# The interface between a minibinder and a LicD/FKTN/FKRP domain protein

The surface covered by the binder combined strands and loops, with a patch of acidic side chains and several aromatic rings. It belonged to a LicD/FKTN/FKRP nucleotidyltransferase domain-containing protein from Pseudomonadota. All structures and binding outcomes described here were computed, and none was measured.

Target sequence, possibly one domain of the protein: MQASVFEPMDRTVAETVLKETKRVLDQLGIVFFLRHGTCLGAVRDDSLITWDDDLDVGSVIGLHGLTEERMYQAVELFSREGFAPNVIVSEIGLEVEMKKYDVPIDWNCYRIIGDNIYQWPVVQIPLSMHTELKEIKFLGETFLVPNPPEDYLRQRYGPDWEIPKKIGTFESDVLEMTDHSFIPPDHRKTMSLGSRFVSSSHTGYLKVLDLDGLPVHEAQIGIAATAALTGLENARTNIDGRVFFNLPVEGSYVVSIAYNDHREVLYSEWLAPHLNYVYTSNPAVPSGRRNALTNETGKPDST

Starting minibinder, 73 residues: MKVTLRIRFRAGGFSPARIHRIQMRLLRELDDLELTSDDKRRIFRAVTDAAAAHPGEDVIVDRELELDARPRR

Structure prediction before any mutation:
Amino acid sequence: MQASVFEPMDRTVAETVLKETKRVLDQLGIVFFLRHGTCLGAVRDDSLITWDDDLDVGSVIGLHGLTEERMYQAVELFSREGFAPNVIVSEIGLEVEMKKYDVPIDWNCYRIIGDNIYQWPVVQIPLSMHTELKEIKFLGETFLVPNPPEDYLRQRYGPDWEIPKKIGTFESDVLEMTDHSFIPPDHRKTMSLGSRFVSSSHTGYLKVLDLDGLPVHEAQIGIAATAALTGLENARTNIDGRVFFNLPVEGSYVVSIAYNDHREVLYSEWLAPHLNYVYTSNPAVPSGRRNALTNETGKPDST
Amino acid sequence: MKVTLRIRFRAGGFSPARIHRIQMRLLRELDDLELTSDDKRRIFRAVTDAAAAHPGEDVIVDRELELDARPRR
Repeated sequence: MQASVFEPMDRTVAETVLKETKRVLDQLGIVFFLRHGTCLGAVRDDSLITWDDDLDVGSVIGLHGLTEERMYQAVELFSREGFAPNVIVSEIGLEVEMKKYDVPIDWNCYRIIGDNIYQWPVVQIPLSMHTELKEIKFLGETFLVPNPPEDYLRQRYGPDWEIPKKIGTFESDVLEMTDHSFIPPDHRKTMSLGSRFVSSSHTGYLKVLDLDGLPVHEAQIGIAATAALTGLENARTNIDGRVFFNLPVEGSYVVSIAYNDHREVLYSEWLAPHLNYVYTSNPAVPSGRRNALTNETGKPDST
Repeated sequence: MKVTLRIRFRAGGFSPARIHRIQMRLLRELDDLELTSDDKRRIFRAVTDAAAAHPGEDVIVDRELELDARPRR
């Protein structure tokens, strides 16, 4: 079996897909803006970025009359128009991943949380940049962008955002690793995979080992579903270096680990209920690791 | 069951969010299989490792995986 994941977009086809997306959303009176690389290309280059592999647009639930009901009306219309939409629901928003003519387009509908919206995995963006969107002429049409777009792009791409990066190089749109413990309490939800630690009789565990392979007692562990605002605070490993948890579903999680002077946040860990995982730090790569946990085979410990 | 995955993507040109979307899209394209959690983690890691190993390059990552998968229904 062979699977294909990505190819660079055909620019002409991508422009068509973006315009068709605009037609669908405009038909329903839904305000949307360009974001990420699509916004960058429109503002900096007056074109789509040749090496970009998808289109990114967004809206804010609770601004400009957008509700979840109207979002789902748009999803149904997108489906009838051949976009093949898939909706991913989270605490930070509803992500509508679509594809037409082999061009991916993501329409992210962000929730208002305090004075901000949040982007995957938990990147804080000021709501004020989205309350009065700016019009731009792009592809012979009028589109909207965050306001001021220069401030948005500088925040996303750094002070040299006006200088095109090397073709095919990594575009940095993840600004900082976020420790979920810094999310204000008033933005937390009660739904959390680790809101309650339980006995090991029907749960999985995370074991924390130091560089010598020895269990770490009283390490602080947080586990949250990706795009969730709730983490585990004060959950501590036992004498055997383990915390036991009851994940509600198989999925992508963010895991934070802290002990002594060591701290790491693991973005995008694929975890499943009733499985056991092992963490070991890596001094050569002290942060920014993804998929760093390993499985541990064997029976769950009764402790 | 043995399957061969041939994954083609632009390695190292993607943010963590785009890497995650690649991984999720790949799982959706393989929806015809009953993948175990370990199969999904191995697929995720293959994408992550390729993205980290070849920053800024177009690569084809050929992987032969022995999945504990079977066709759905």

Binder helix 1 directed R18, R21 and R28 at the acidic patch, which included target D53, D54, E97 and D106. Helix 2 lay along target R290 to N295, and both helices touched target W270. Each new design was made from the working design, the best so far, and compared with it.

## Strand 1 and the two helices

The T4→E + R8→W + K40→N variant was predicted to bind far less tightly than the starting design. Binder T4 had only grazed the target, whereas R8 had shared a backbone hydrogen bond with target F6, and K40 had paired with target E250 while resting on W270. The variant could not be placed reliably. Asparagine lacks lysine's charge and reach, which may have mattered, but no mutation was isolated.

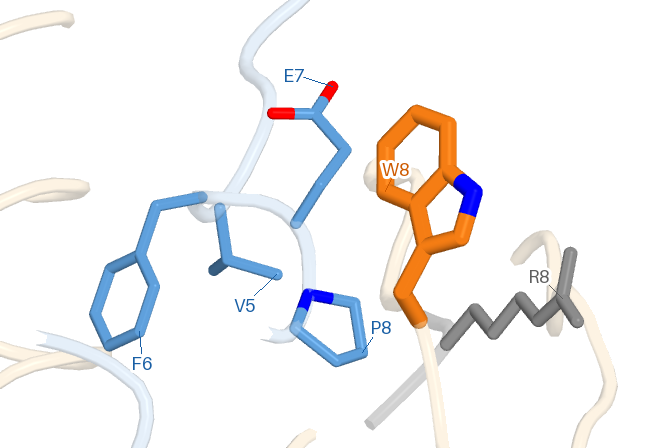
R8→W near target V5, F6, E7 and P8, with the old side chain gray, the new one orange and target residues blue. Here and below, any dashes link polar atoms that lie close in one sampled model; only those that persist from model to model count as bonds in the text.

Relative to the working design, T48→Y made a poorer predicted binder. This helix 2 threonine had lain against target R290 and hydrogen-bonded to N291. No dependable complex emerged with tyrosine, whose rigid ring may have fitted poorly there.

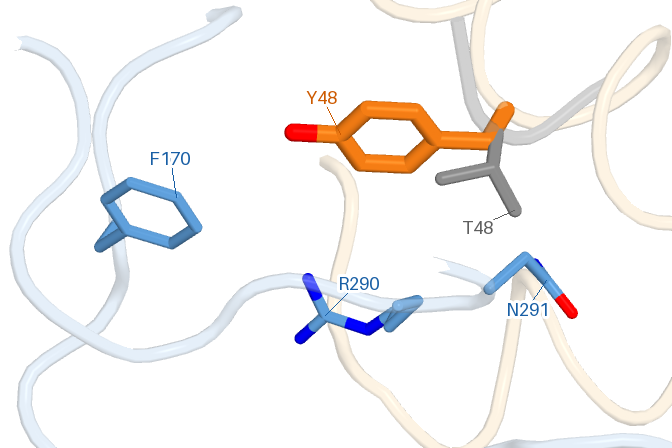
T48→Y beside target F170, R290 and N291.

G13→N + P16→L + R41→I amounted to a loss for modelled binding. Binder loop residue G13 had been peripheral, but P16 in helix 1 had nestled among target W120, F170, V174 and R290. In helix 2, R41 had hydrogen-bonded to target N295 and the backbone of W270 and L293, as an isoleucine side chain cannot. The variant's position was uncertain, leaving the responsible mutation unidentified.

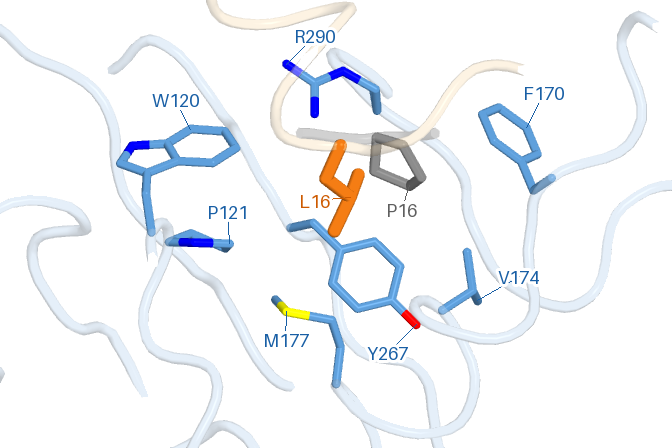
P16→L among target W120, F170, V174 and R290.

With R8→Q + L30→D + T48→E, binding was expected to be compromised. Binder R8 had held target F6 through its backbone, and L30 in helix 1 had merely brushed target M1 and A3. No clear binding mode remained. Aspartate may have weakened the helix, or glutamate may have disturbed the threonine's former contacts with target R290 and N291.

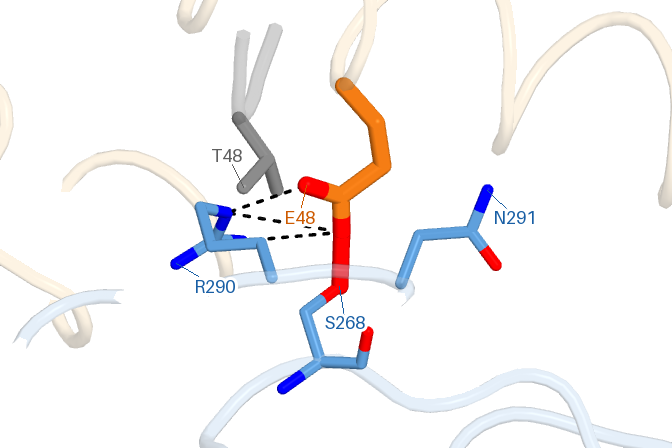
T48→E near target S268, R290 and N291.

The S15→A + P16→Y variant was computed to bind less tightly than the working design. Both binder residues had touched target F170 where a loop entered helix 1, and their replacements could not be located reliably on the target. Together with the leucine variant, this suggested that position 16 suited compact proline better than larger side chains, although it was never mutated alone.

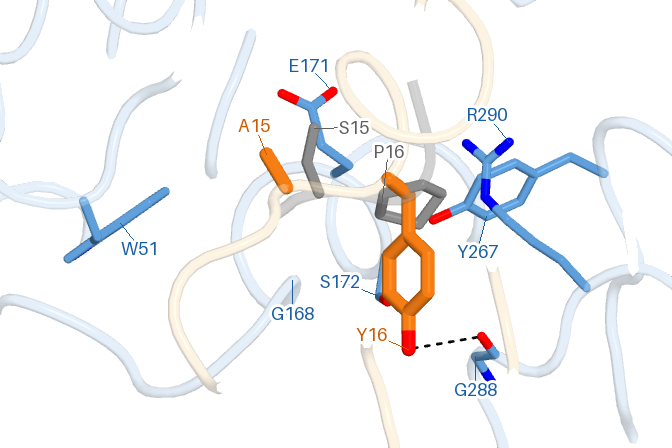
S15→A and P16→Y with target W51, E171, Y267 and R290.

## Helix 1 and the acidic patch

Compared with the working design, F14→T + A17→R + R25→L gave a better predicted binder and was carried forward. Binder A17 had simply touched target W120. Arginine kept that contact and formed salt bridges to target D54, D56, E95 and D106, despite approaching the like-charged R35. Binder T14 retained little of the phenylalanine's packing against target D53, and position 25 went from marginal contact to none that persisted.

The binder also shifted: its H20 gained a hydrogen bond to target S252, while its R18 and R21 lost salt bridges to target D52 and D54, respectively. Extending a positive charge into the acidic patch was the likeliest benefit, though the mutations were not separated.

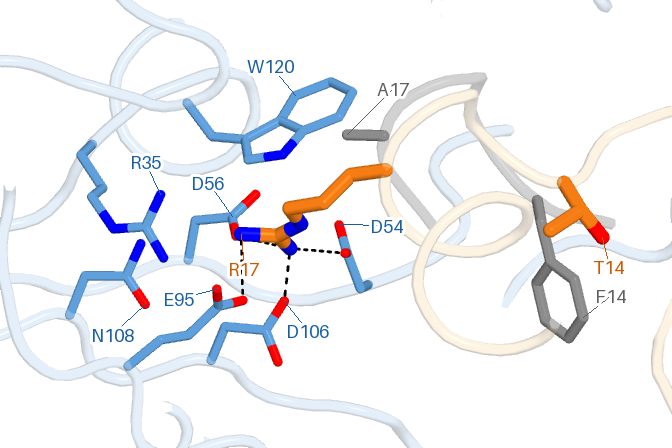
A17→R and F14→T with target R35, D54, D56, E95, D106 and W120, the old binder laid onto the new pose.

M24→P represented a predicted loss for binding. The methionine had rested on target W270, whereas proline made no lasting contact. The binder moved, and its Q23 and R41 lost hydrogen bonds to target N291 and the W270 backbone, respectively. Lacking a backbone amide hydrogen, proline probably also distorted helix 1.

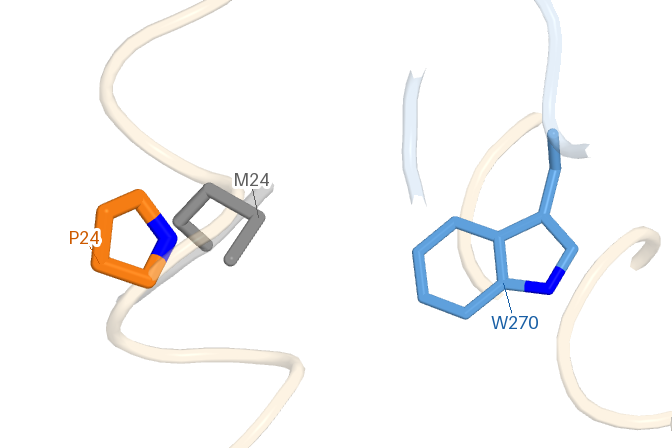
M24→P beside target W270.

## Helix 2 and the supporting fold

With S15→N + R45→Q + G56→V, modelled binding was severely compromised. Binder N15 still hydrogen-bonded to target D53, Q45 bonded to target N291 much as the arginine had, and loop residue V56 newly touched target I167. Elsewhere, binder H20 lost its bond to target S252, and binder R41 left target Y277. These modest changes did not readily explain so large a decline.

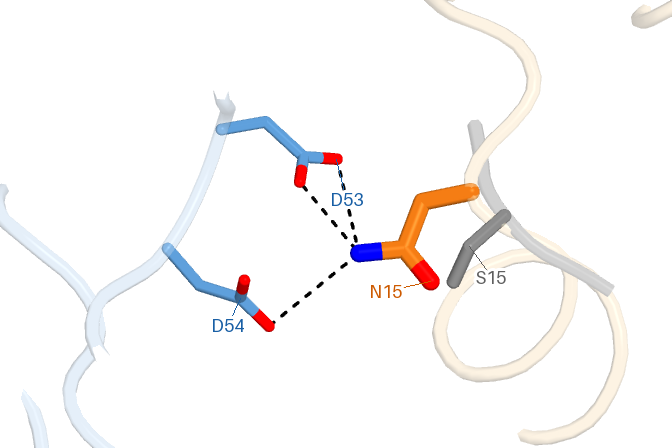
S15→N next to target D53 and D54.

The F44→N variant was predicted to bind less tightly than the working design. The helix 2 phenylalanine had pressed against target W270 and N291, which the smaller, polar asparagine scarcely reached. Lost aromatic packing was a plausible cause, and a new hydrogen bond from binder S37 to target E250 apparently did not compensate.

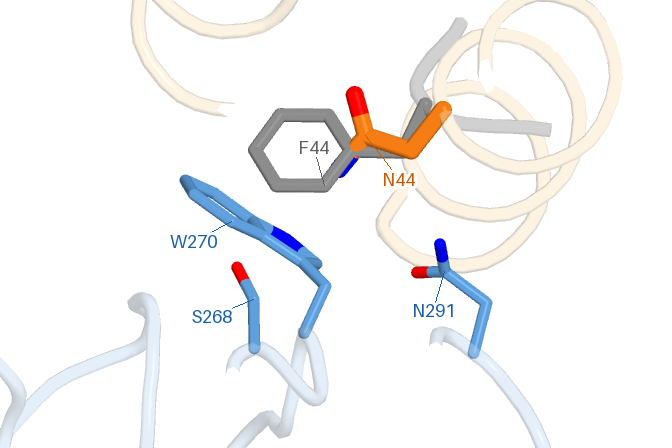
F44→N with target S268, W270 and N291.

Relative to the working design, E66→P produced a far poorer predicted binder. Binder E66 lay in strand 2 without any persistent target contact, yet the variant had no trustworthy placement. The contacts offered no explanation; proline may have interrupted strand pairing and unsettled the fold.

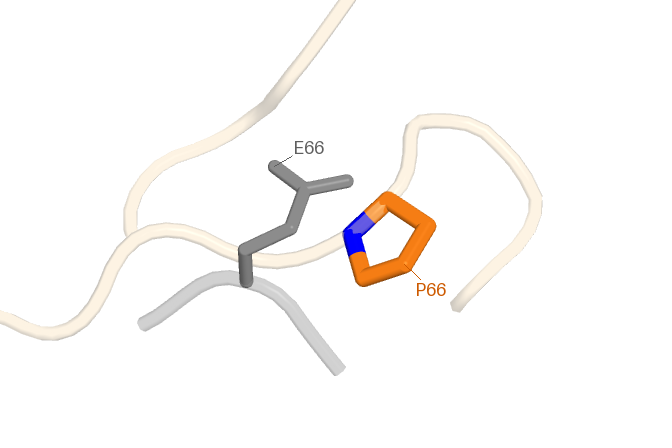
E66→P, with the variant laid onto the earlier design's pose and no target residue close enough to be drawn.

## The middle of helix 1

R21→E + K40→A + P55→R was a large loss for computed binding. Binder R21 had touched target I88 and paired with E95, binder K40 had paired with target E250, and loop residue P55 had held no steady contact. The new complex was poorly defined. Reversing a charge beside the acidic patch and removing another from helix 2 could both have contributed.

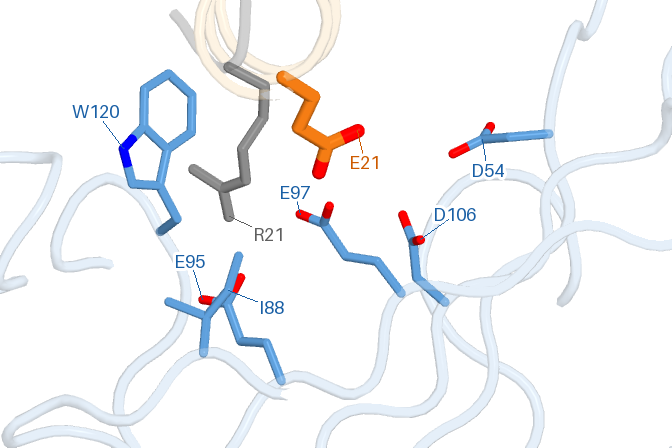
R21→E among target I88, E95, E97 and D106.

With H20→E alone, binding was expected to suffer. The histidine had fitted against target W120, S252 and S268, hydrogen-bonding to S252. Glutamate still bonded to target S252 and added a bond to W120, but binder R17 lost its salt bridges to target D54, D56 and D106. The added negative charge may have diverted that arginine, one helical turn away.

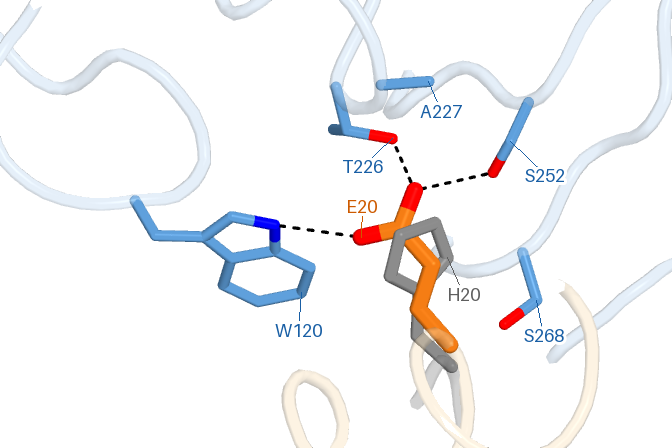
H20→E near target W120, S252 and S268.

## Along helix 2

The S37→P variant was predicted to bind more tightly and became the working design. Serine had only skimmed target E250, A272 and L275, whereas the proline ring settled against them. This packing seemingly outweighed the loss of binder S15's backbone bond to target D53. Proline is generally tolerated near the start of a helix, which may explain the contrast with position 24.

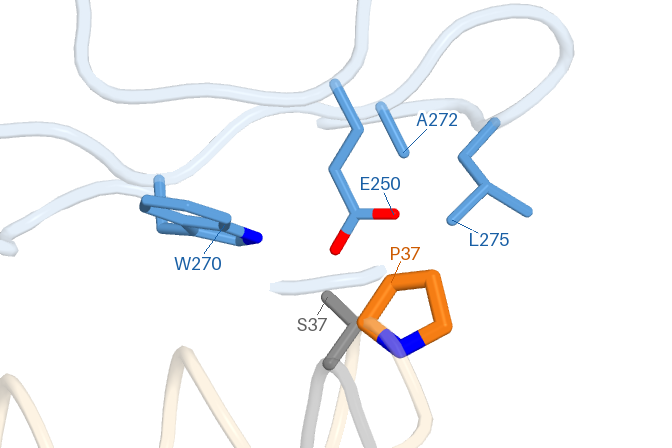
S37→P with target E250, W270, A272 and L275.

Against that working design, A11→G + T48→K made a far better predicted binder, and both mutations were retained. Binder loop position 11 had no stable contact before or after. Like threonine, K48 lay against target R290, but it also hydrogen-bonded to the backbone of target S268 and N291 and formed a salt bridge with E269.

As the binder shifted, its R10 paired with target D102, and its R17 left both the repulsive target R35 and the attractive D106. A flexible, positive side chain plausibly suited position 48 where tyrosine and glutamate had not, although glycine may have helped by loosening the loop.

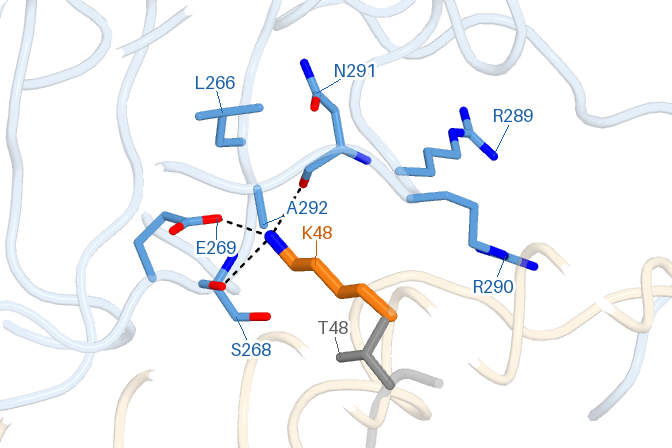
T48→K among target S268, E269, R290 and N291.

## Salt bridges across the interface

R10→E + H20→V + Q23→F amounted to a large predicted loss. Binder R10 had paired with target D102, while H20 and Q23 in helix 1 had hydrogen-bonded to target S252 and S268, respectively. No reliable arrangement was found for the variant. Glutamate would be expected to repel the aspartate, and neither nonpolar side chain could replace those hydrogen bonds.

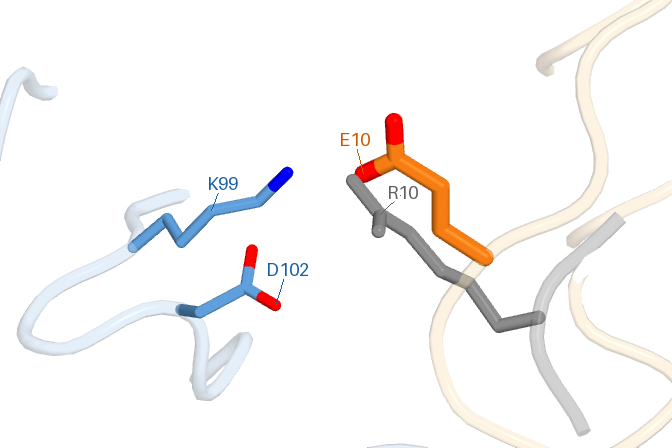
R10→E near target K99 and D102, with the variant laid onto the earlier design's pose.

With R17→L + K40→R + R42→A, computed binding was greatly impaired. Binder R17 had engaged target E95 and W120, and binder K40 target E250 and W270, whereas R42 in helix 2 had hardly reached target D301. The new contacts were unresolved. Since position 40 stayed positive, losing the charge at 17 seemed the simplest explanation, though arginine may also have fitted less well than lysine.

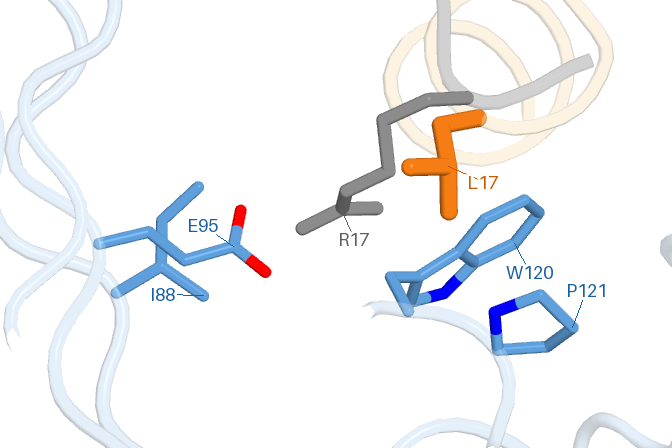
R17→L near target I88, E95 and W120, with the variant laid onto the earlier design's pose.

The R10→Y + L27→V + K40→W variant was predicted to bind far less tightly than the working design. It removed the binder charges that had paired with target D102 and E250, and shortened a helix 1 side chain that had leaned on target W270. Any of these could have mattered, and no well-defined complex was obtained.

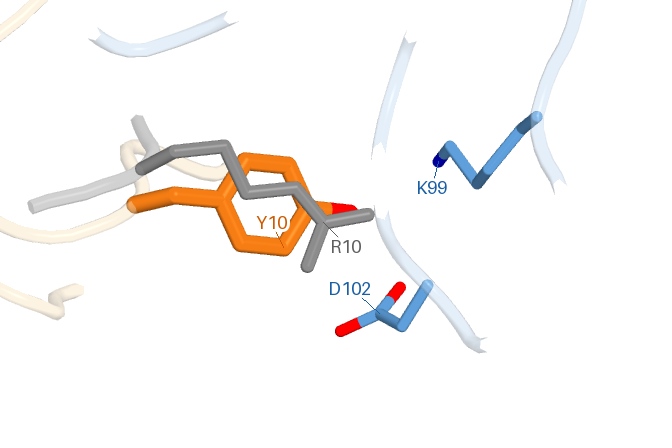
R10→Y near target K99 and D102, with the variant laid onto the earlier design's pose.

## The interface as a whole

The best design carried A11→G + F14→T + A17→R + R25→L + S37→P + T48→K. Its modelled interface was well defined, and its predicted binding was far better than that of the starting design.

Final sequence: MKVTLRIRFRGGGTSPRRIHRIQMLLLRELDDLELTPDDKRRIFRAVKDAAAAHPGEDVIVDRELELDARPRR

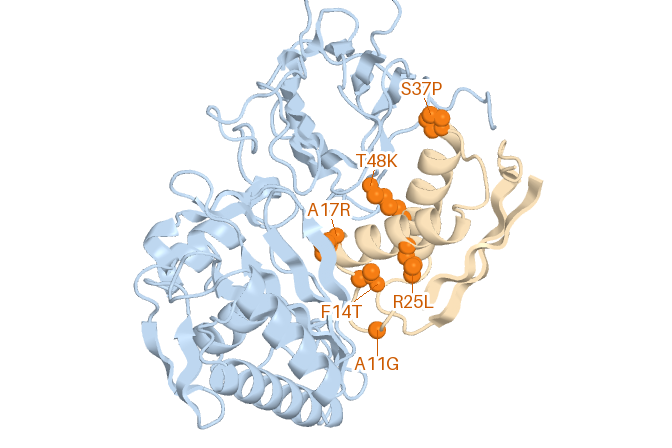
The whole final complex, with the target pale blue, the binder pale orange and side chains that differ from the start as orange spheres.

The predictions favored long, positive side chains opposite the target's acids. Binder R17, R18 and R21 served the patch containing target D53, E95, E97 and D106, while binder R10, K40 and K48 met target D102, E250 and E269, respectively. Support for these charges came from contacts and combined mutations, so their individual shares remained uncertain.

Around target W270, the predictions favored hydrophobic packing from binder M24 and F44, with L27 alongside. Single mutations supported an aromatic ring over asparagine at binder position 44, proline over serine at 37, and histidine over glutamate at 20. Compact P16 and hydrogen-bonding Q23 and D38 added further contacts from the binder, as did packing by R41 and R45.

The predictions argued against acidic residues on the binding face of helix 1, tyrosine at binder position 48 and, less certainly, bulk at 16 or any replacement of K40. Proline depended on its setting: it was favored near the start of helix 2, but disfavored within helix 1 and in strand 2, even away from the target.